An arginine on a β-strand of dph1 offers a binder two things at once: a charged tip that donates hydrogen bonds, and a long stem against which other side chains can lie. It belongs to the ubiquitin-like domain of this deubiquitination-protection protein from Schizosaccharomyces pombe, the target here of an antibody Fv. All the structures and binding outcomes that follow are computed, with no experimental measurement behind them.

Target sequence: MTNISLTIKAANDQKYAVTVDSESSVLALKEAIAPVADIEKERQRLIYAGRVLKDEESLKTYKIQDGHSIHLVKTLGQ

Starting Fv: VH: EVQLVQSGAEVKKPGESLKISCKGSGYTFTDFFIGWVRQMPGKGLEWMGIIDPGKGPTRYSPSFQGQVTISADKSISTAYLQWSSLKASDTAMYYCARVQQTPDGYFLDIWGQGTMVTVSS VL: DIQMTQSPSTLSASVGDRVTITCRASQSISTNLAWYQQRPGKAPKLLIYKASTLQSGVPSRFSGSGSGTEFTLTISSLQPDDFATYYCQHSDISSYYSTFGQGTKVEIK

Here is the predicted structure of the unmutated complex.
């Protein structure tokens, strides 16, 4: 099992811990965040190292590793 | 390096349409929202609205809802501000800006040089 | 709708002066406030975000403080390049609405 633990930093100094497979897509990460942060995956905008994470990319593409922090904001919506 | 370059100054008559542009370079355009700010001659800054250029959604300040259209073409890294029928009161400097976000707020870290729009009879 | 009120509207100062500009919000905005500088004929430039965080490349003579409804921008020792108009901005991440203060013009005495 190649899981990594990530800290999701959200509004009002909220922090959520999520655990995902290191080979996961960004979309899979958003799915793991949704129940913890109570924000649907379609409304999630994830920012790491100044870059917005794209659903179809893997976490590995962005060099996201165990113990890293990711910013969560809401999208403008559809 | 990181730049927002706006289209040139415009001199128009009331009732004419206009579309001005804001082209981003030196960064991944779809990674940031683009905001628009109006500055009437001798006046302060006014927030107009914002676009997600990757996905397309917009939000407008209440004062500008229904008055302008904000759009983007991500294939050419360009955002637009558009009027269907200009008024003399639309005479102003218009800035685009790159929106930087934090979990609790946002701010405008890179600004275009501005596009002067003059609407006169 | 949140109103941002700056004071003073205009101030005259000399090089070397300590300058303080105040921005007041009509409701609490926590620390969701940015400061911008606009030199004559130029686009605005970000100075400070989150009330007190200095933007990269901005000189350390600029500082910001405050939370809730009252915020200040301070220039510890005014320089020739600092004669400009300064704007505060409130941002609301949930609505993406934003409001600027009316501006404070810093003029040479």
């Amino acid at each position: 099992m190649t899981n990594i633990s990530l800290t999701i930093k959200a509004a009002n100094d909220q922090k959520y811990a999520v655990t995902v497979d290191s080979e996961s897509s960004v979309l899979a990460l958003k799915e793991a965040i949704a129940p913890v942060a109570d924000i649907e995956k379609e409304r999630q905008r994830l920012i790491y190292a100044g870059r917005v994470l794209k659903d179809e990319e893997s976490l590995k593409t962005y060099k996201i590793q165990d113990g890293h922090s990711i910013h969560l904001v809401k999208t403008l919506g559809q | 390096e990181v730049q927002l370059v706006q289209s040139g100054a415009e001199v128009k008559k009331p009732g004419e349409s206009l579309k001005i542009s804001c082209k981003g370079s030196g960064y991944t355009f779809t990674d940031f929202f683009i905001g628009w700010v109006r500055q009437m001659p001798g006046k302060g800054l006014e927030w107009m609205g914002i676009i997600d250029p990757g996905k397309g959604p917009t939000r407008y300040s209440p004062s500008f809802q229904g008055q302008v259209t904000i759009s983007a073409d991500k294939s050419i890294s360009t955002a637009y501000l558009q009027w269907s029928s200009l008024k003399a009161s639309d005479t102003a400097m218009y800035y685009c800006a790159r929106v930087q976000q934090t979990p609790d707020g946002y701010f405008l870290d890179i600004w275009g040089q501005g596009t002067m729009v003059t609407v006169s009879s | 709708d949140i109103q941002m009120t700056q004071s003073p509207s205009t101030l005259s100062a000399s090089v070397g002066d300590r300058v303080t500009i105040t921005c007041r919000a009509s409701q609490s905005i926590s620390t969701n406030l940015a400061w911008y500088q606009q030199r004559p004929g130029k686009a605005p430039k970000l100075l400070i975000y989150k009330a007190s965080t200095l933007q990269s490349g901005v000189p350390s003579r600029f500082s910001g403080s405050g939370s809730g409804t009252e915020f200040t921008l301070t220039i510890s020792s005014l320089q020739p390049d600092d004669f400009a108009t300064y704007y505060c901005q409130h941002s609301d991440i949930s609505s993406y609405y934003s409001t600027f203060g009316q501006g404070t013009k810093v003029e040479i005495k």

Binder residues carry the prefix H: for the heavy chain or L: for the light, and target residues carry none. Numbering runs sequentially along each chain and follows no antibody scheme. Each mutant is compared with its parent, the best design up to that point.

The arginine is R45. In the starting design, H:F33 lies against it, while H:Q101 and the backbone of H:D31 hydrogen-bond to it. Near the target's C-terminus, L76 is surrounded by H:F33, H:I50, H:D52, H:P57, H:R59 and L:Y96. CDR-H3 reaches across to K9, A10, A11, N12 and H71.

For the H:R59Y and L:Y96V mutant, predicted affinity declines sharply. In the parent, both residues touch L76, with H:R59 hydrogen-bonding to its backbone and L:Y96 to that of K74. Valine cannot supply such a side-chain bond, and tyrosine differs from arginine in reach and charge. The mutant has no reliable placement on the target, so the two effects cannot be separated.

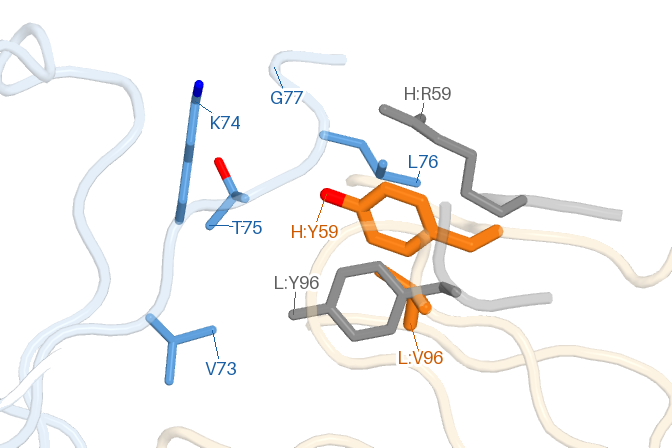
H:R59Y and L:Y96V beside K74, L76 and G77, with old side chains in gray, new ones in orange and target residues in blue. In every panel, a dashed line is a polar contact in that particular model; the discussion ignores those that don't recur across predictions.

After H:P57S and H:P103A, the binder is expected to hold the target more loosely than the parent does. The CDR-H2 proline rests against L76, G77 and Q78, and the CDR-H3 proline against K9, A10 and H71. Proline provides a nonpolar ring and restrains its loop, and losing either property could explain why the mutant's position is uncertain.

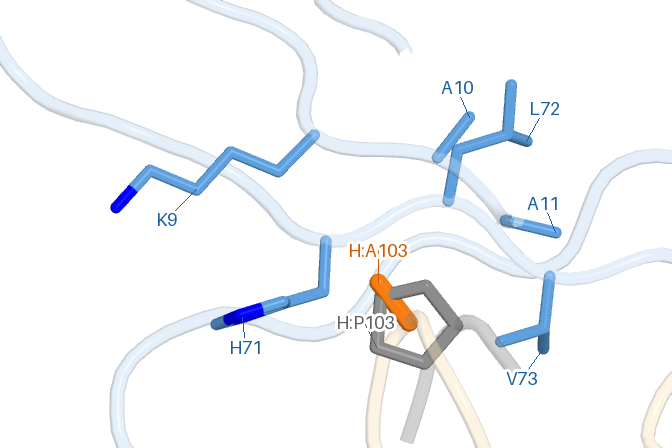
H:P103A with K9, A10 and H71.

Substituting H:F33N and H:G105D tightens the predicted hold. The phenylalanine contacts R45 and L76, whereas the smaller asparagine only grazes R45. Position H:105 makes no lasting contact as either residue. Elsewhere, H:Q101 gains V73, H:P103 loses K9, and the hydrogen bond from H:R59 moves from the backbone of L76 to that of G77. Aspartate may restrict a loop that glycine leaves flexible, though the contacts do not establish this. Both substitutions are carried forward.

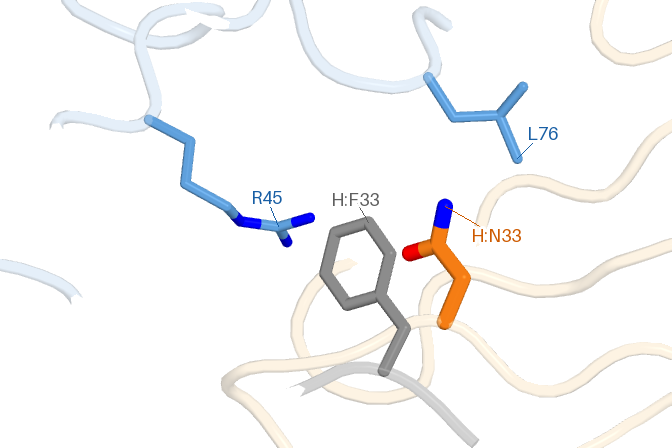
H:F33N with R45 and L76.

Were the binder to take on H:T30S and H:N33F, the predicted result would be a loss of binding. The restored ring meets R45 and L76 again, while H:30 trades a glancing contact with R45 for one with K54. H:R59 bonds to L76 once more, H:Q101 leaves V73, and a salt bridge between H:D52 and R45 disappears. Recovering aromatic contact is evidently not enough in this pairing.

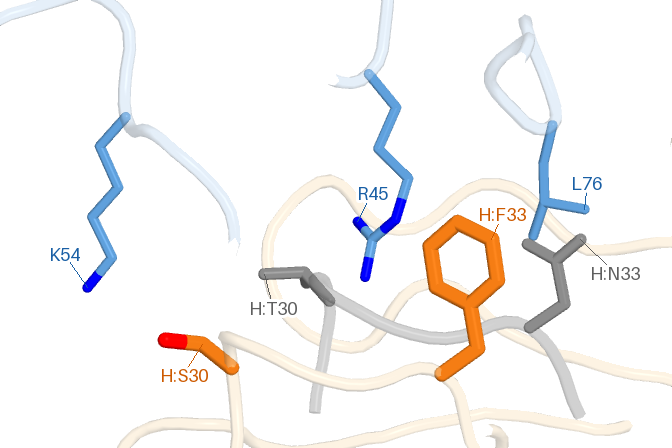
H:N33F and H:T30S with R45, K54 and L76.

According to the structural model, H:N33F with L:Y96F increases binding. H:F33 regains R45 and L76. Without its hydroxyl, the CDR-L3 ring gives up the hydrogen bond to the K74 backbone and lies along K74, T75 and L76. H:Q101 now bonds to that backbone, L:I93 reaches K74 and H:P103 reaches V73, although the H:D52 salt bridge and the H:R59 bond to G77 are lost. Since H:N33F also appears in the preceding mutant, the contrast suggests that L:Y96F helps, that H:T30S hurts, or both. This mutant becomes the parent.

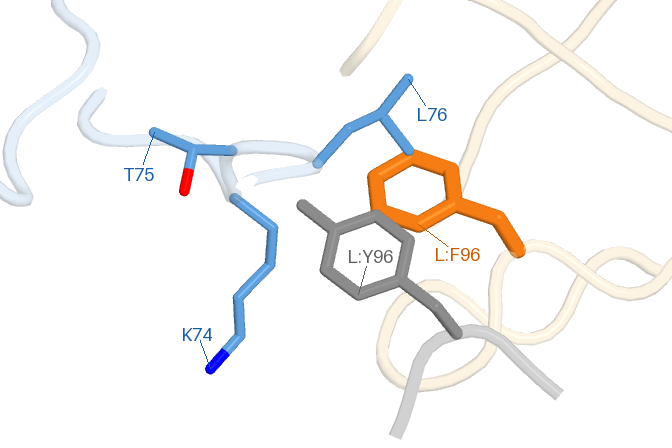
L:Y96F with K74, T75 and L76.

H:D31R with L:F96Y: a far worse binder by prediction. In the parent, H:D31 touches V52 and bonds to R45 through its backbone, and L:F96 lies along K74 to L76. The mutant finds no dependable binding position. Tyrosine at L:96 is compatible with a defined complex in earlier designs, so suspicion falls on the arginine, which brings positive charge toward R45, R51 and K54.

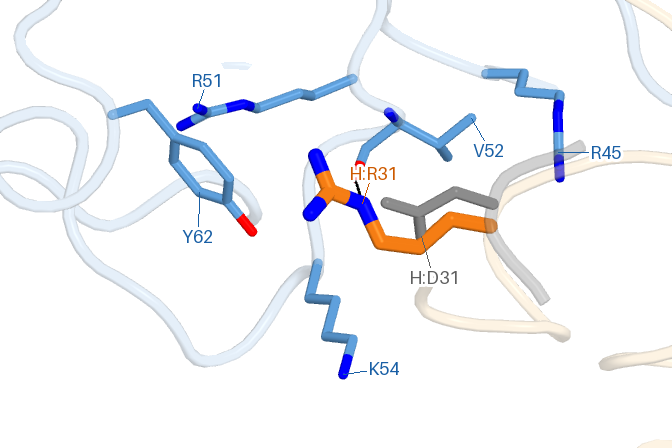
H:D31R with R45, R51, V52 and K54.

For the H:D105I and H:L108A mutant, computed affinity falls steeply. Neither CDR-H3 position holds a steady contact with the target, before or after. Yet L:I93 and L:F96 both lose K74, and the return of the H:D52 salt bridge to R45 does not compensate. The effect is probably indirect, through the shape of the loop or its support within the Fv.

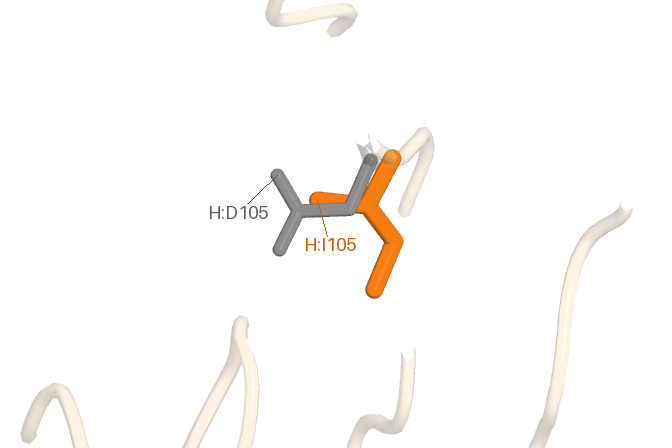
H:D105I, with no target residue near enough to be drawn.

After H:R59H and H:Q101E, the modelled binder holds on much more loosely than the parent. Histidine keeps the contact with L76. Glutamate forms a salt bridge with R45 and touches I47, but gives up glutamine's contact with V73 and its bond to the K74 backbone. H:P103 also loses V73, and the light chain loses K74. An amide can both donate and accept hydrogen bonds, whereas a carboxylate only accepts, which may make the new charge pair a poor exchange.

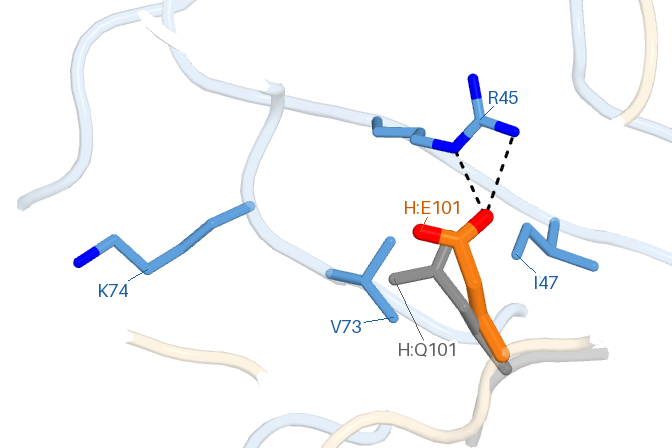
H:Q101E with R45, I47, V73 and K74.

With H:R59L and L:F96L, the predicted hold is far looser. The original side chains both touch L76, and the ring also covers K74 and T75. Leucine might seem a natural partner for L76, but it lacks the length of arginine and the flat face of phenylalanine. Shape may matter more here than hydrophobicity, although the mutant cannot be placed well enough to tell.

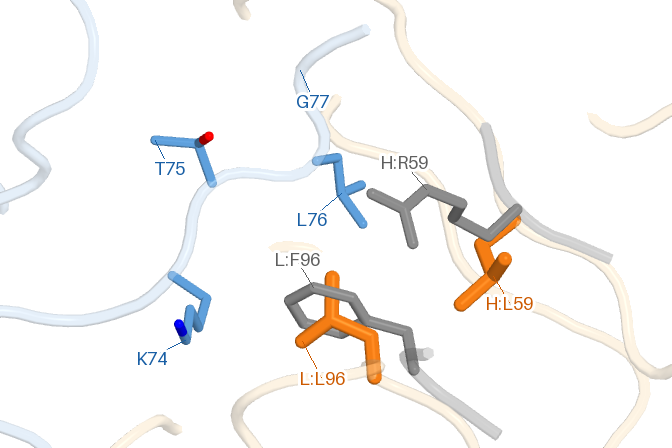
L:F96L and H:R59L laid onto the parent's pose, beside K74, T75 and L76.

Adopting H:I50Y and H:Y106F gives a predicted improvement in binding. H:I50 touches L76, but its tyrosine replacement has no steady target contact, and neither does either ring at H:106. Instead, the pose shifts. H:F33 leaves L76, and H:D31 exchanges its V52 contact and backbone bond to R45 for close contact and a salt bridge with R51. H:T30 gains a hydrogen bond to K54. The benefit seems to come from seating CDR-H1 against these basic residues, though neither substitution can be credited alone. Both pass into the new parent.

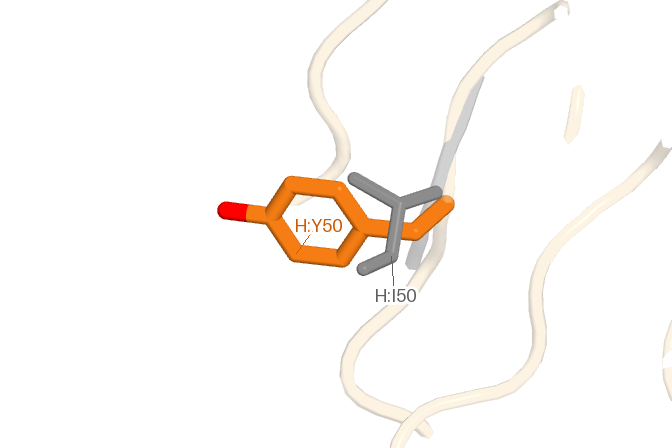
H:I50Y, with the old binder laid onto the new pose and no target residue near enough to be drawn.

In the model, H:F32L with H:D104Y greatly decreases binding. The parent's H:F32 lies against G50 and R51, where the absence of a glycine side chain can let a ring approach closely. H:D104 touches A11 and hydrogen-bonds to the N12 backbone. Leucine removes the flat surface and tyrosine replaces a short acceptor with a bulky ring, either of which could leave the complex as poorly defined as it is.

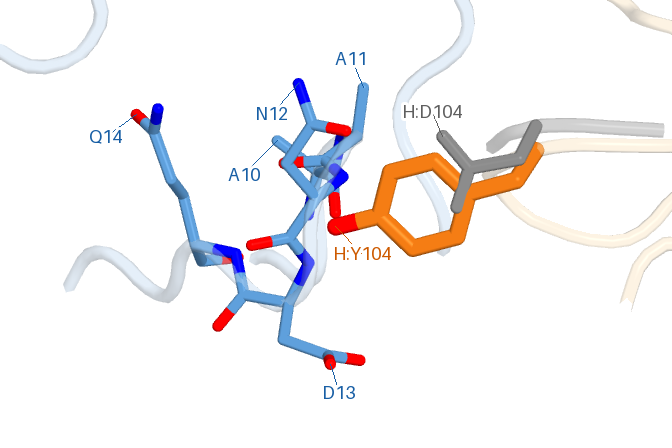
H:D104Y laid onto the parent's pose, near A11, N12 and D13.

H:F33L with H:P103D: a much weaker predicted binder. The phenylalanine lies on R45 and the proline against A10 and H71, but no trustworthy arrangement emerges for their replacements. An earlier parent accommodates asparagine at H:33, which makes the proline the likelier loss. Aspartate would both free the backbone and put a charge against the methyl group of A10.

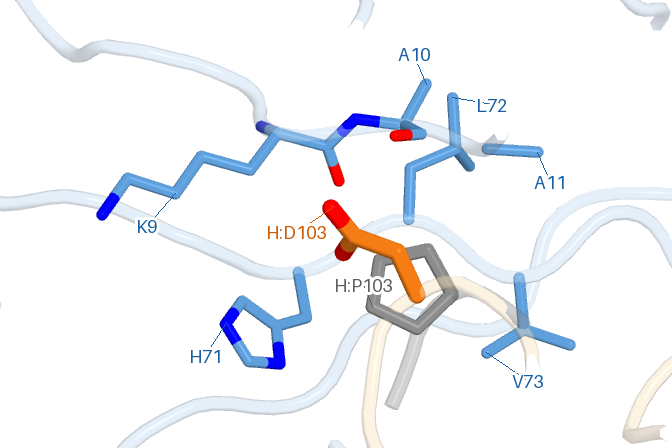
H:P103D laid onto the parent's pose, near K9, A10 and H71.

For the H:R59Q and L:I93N mutant, predicted affinity declines. H:R59 by now only brushes L76, and glutamine makes no steady contact. Asparagine at L:93 still touches V73, but its polar amide is presumably a poorer match for valine than the hydrocarbon of isoleucine.

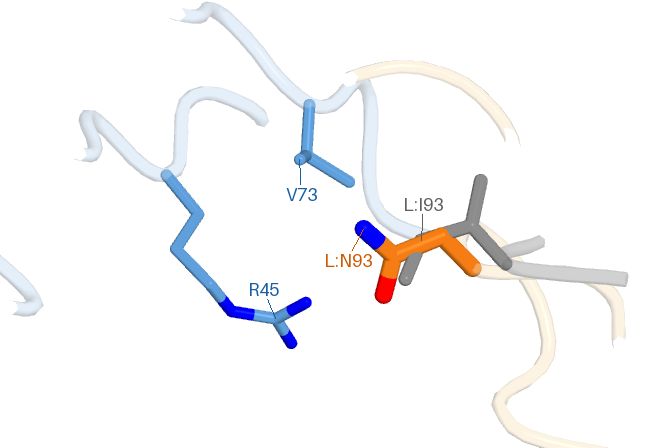
L:I93N with V73 and R45.

After H:T28S and L:S95G, the binder is expected to grip far more loosely than the parent. Threonine skims R51 and K54, serine skims only K54, and L:95 has no steady contact in either form. H:R59 even gains contact with L76. These small differences do not explain so large a decline.

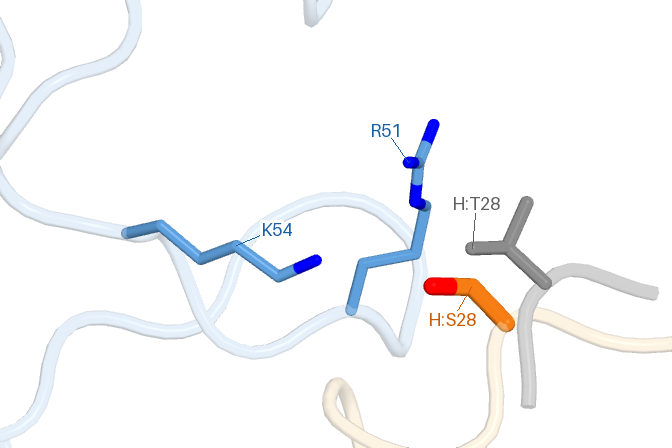
H:T28S with R51 and K54.

Introducing L:I93L and L:S95V loosens the computed hold greatly. Leucine touches V73 just as isoleucine does, and valine at L:95, like serine, has no steady partner on the target. The contacts again offer no explanation, though altered branching in the two side chains could disturb CDR-L3.

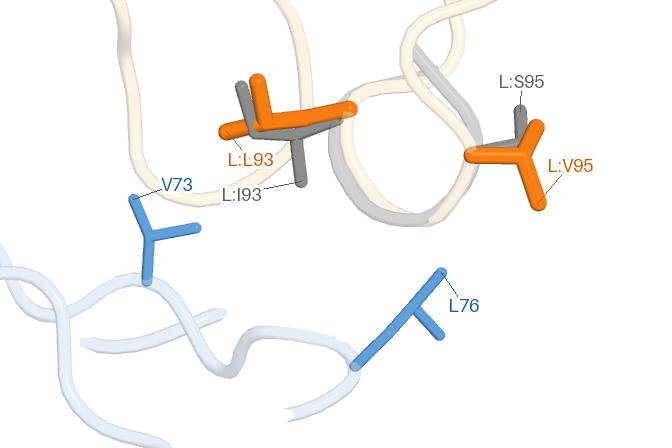
L:I93L and L:S95V with V73 and L76.

Were the binder to take on H:Q101L and H:P103Y, a large loss of binding would be expected. In the parent, H:Q101 hydrogen-bonds to R45 and touches I47, while H:P103 fits against A10 and H71. Leucine cannot make that bond, and tyrosine needs much more room than proline. The mutant's placement is too uncertain to describe new contacts.

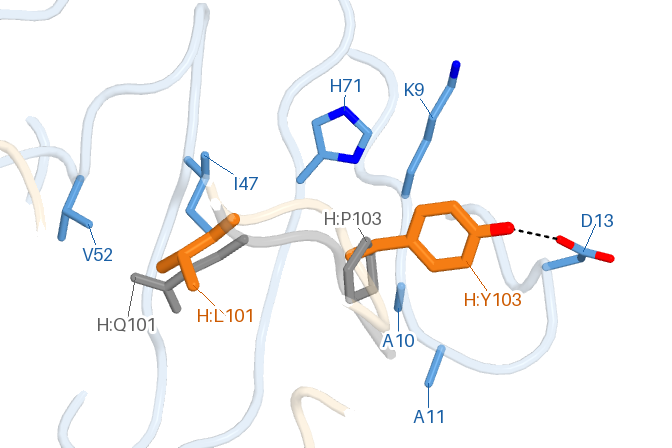
H:P103Y and H:Q101L with A10, I47 and H71.

According to the model, H:F32S with H:P103W strongly decreases binding. Serine removes the ring from G50 and R51, tryptophan brings great bulk to the spot beside A10 and H71, and no well-defined complex results. Small, charged and aromatic replacements at H:103 all accompany predicted losses, which suggests a need for proline itself, although each comes with a second substitution.

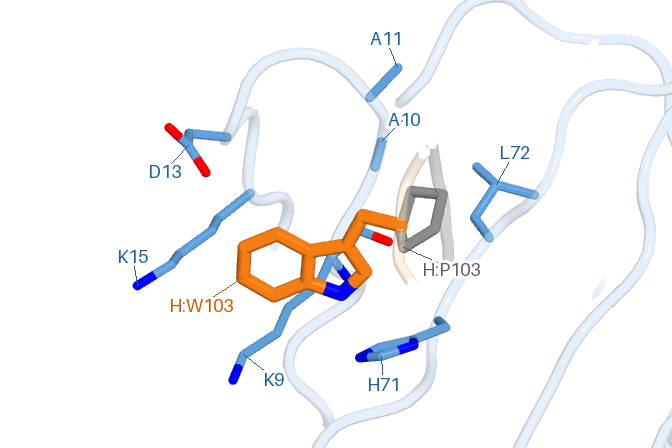
H:P103W laid onto the parent's pose, near K9, A10 and H71.

The best design overall carries H:I50Y, H:G105D, H:Y106F and L:Y96F, with H:F33 restored. It is predicted to bind far better than the starting Fv, through a confidently modelled interface. None of the four substituted residues is among its main contacts, so they appear to act by positioning others.

Final Fv: VH: EVQLVQSGAEVKKPGESLKISCKGSGYTFTDFFIGWVRQMPGKGLEWMGYIDPGKGPTRYSPSFQGQVTISADKSISTAYLQWSSLKASDTAMYYCARVQQTPDDFFLDIWGQGTMVTVSS VL: DIQMTQSPSTLSASVGDRVTITCRASQSISTNLAWYQQRPGKAPKLLIYKASTLQSGVPSRFSGSGSGTEFTLTISSLQPDDFATYYCQHSDISSFYSTFGQGTKVEIK

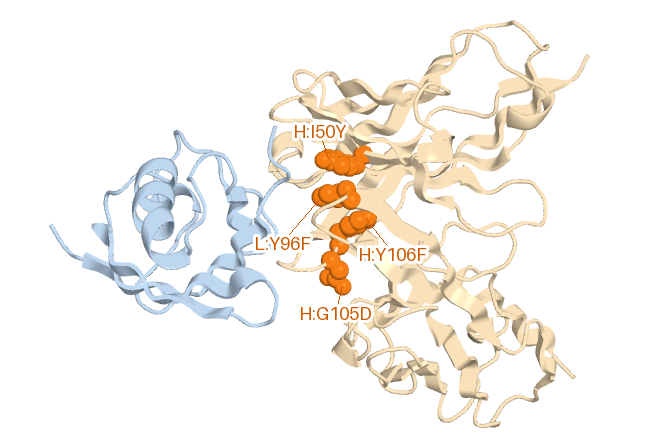
The whole final complex, with the target in pale blue, the binder in pale orange and the side chains that differ from the start as orange spheres.

The predictions favor a binder that meets R45 with an aromatic ring at H:33 and a neutral amide at H:101, which also touches I47. Along G50 to K54, they favor a hydroxyl at H:30 for K54, a ring at H:32 against G50 and R51, and an acid at H:31 that bridges to R51 and K54 while its backbone pairs with V52. Around A10 to N12 and H71, they favor compact residues: proline at H:103 and aspartate at H:104. Isoleucine at L:93 suits V73. Extensive contact with L76 appears dispensable, and the like-charge approach of H:K55 to K30 remains untested.

Because every mutant pairs two substitutions, the cautions are inferences. The predictions argue against positive charge at H:31, loss of the H:32 ring, replacement of H:Q101 or H:P103, and bulk at H:104. They also favor keeping H:R59, H:D105, H:L108 and L:S95, which have little or no contact with the target but may hold the loops in the shape this surface requires.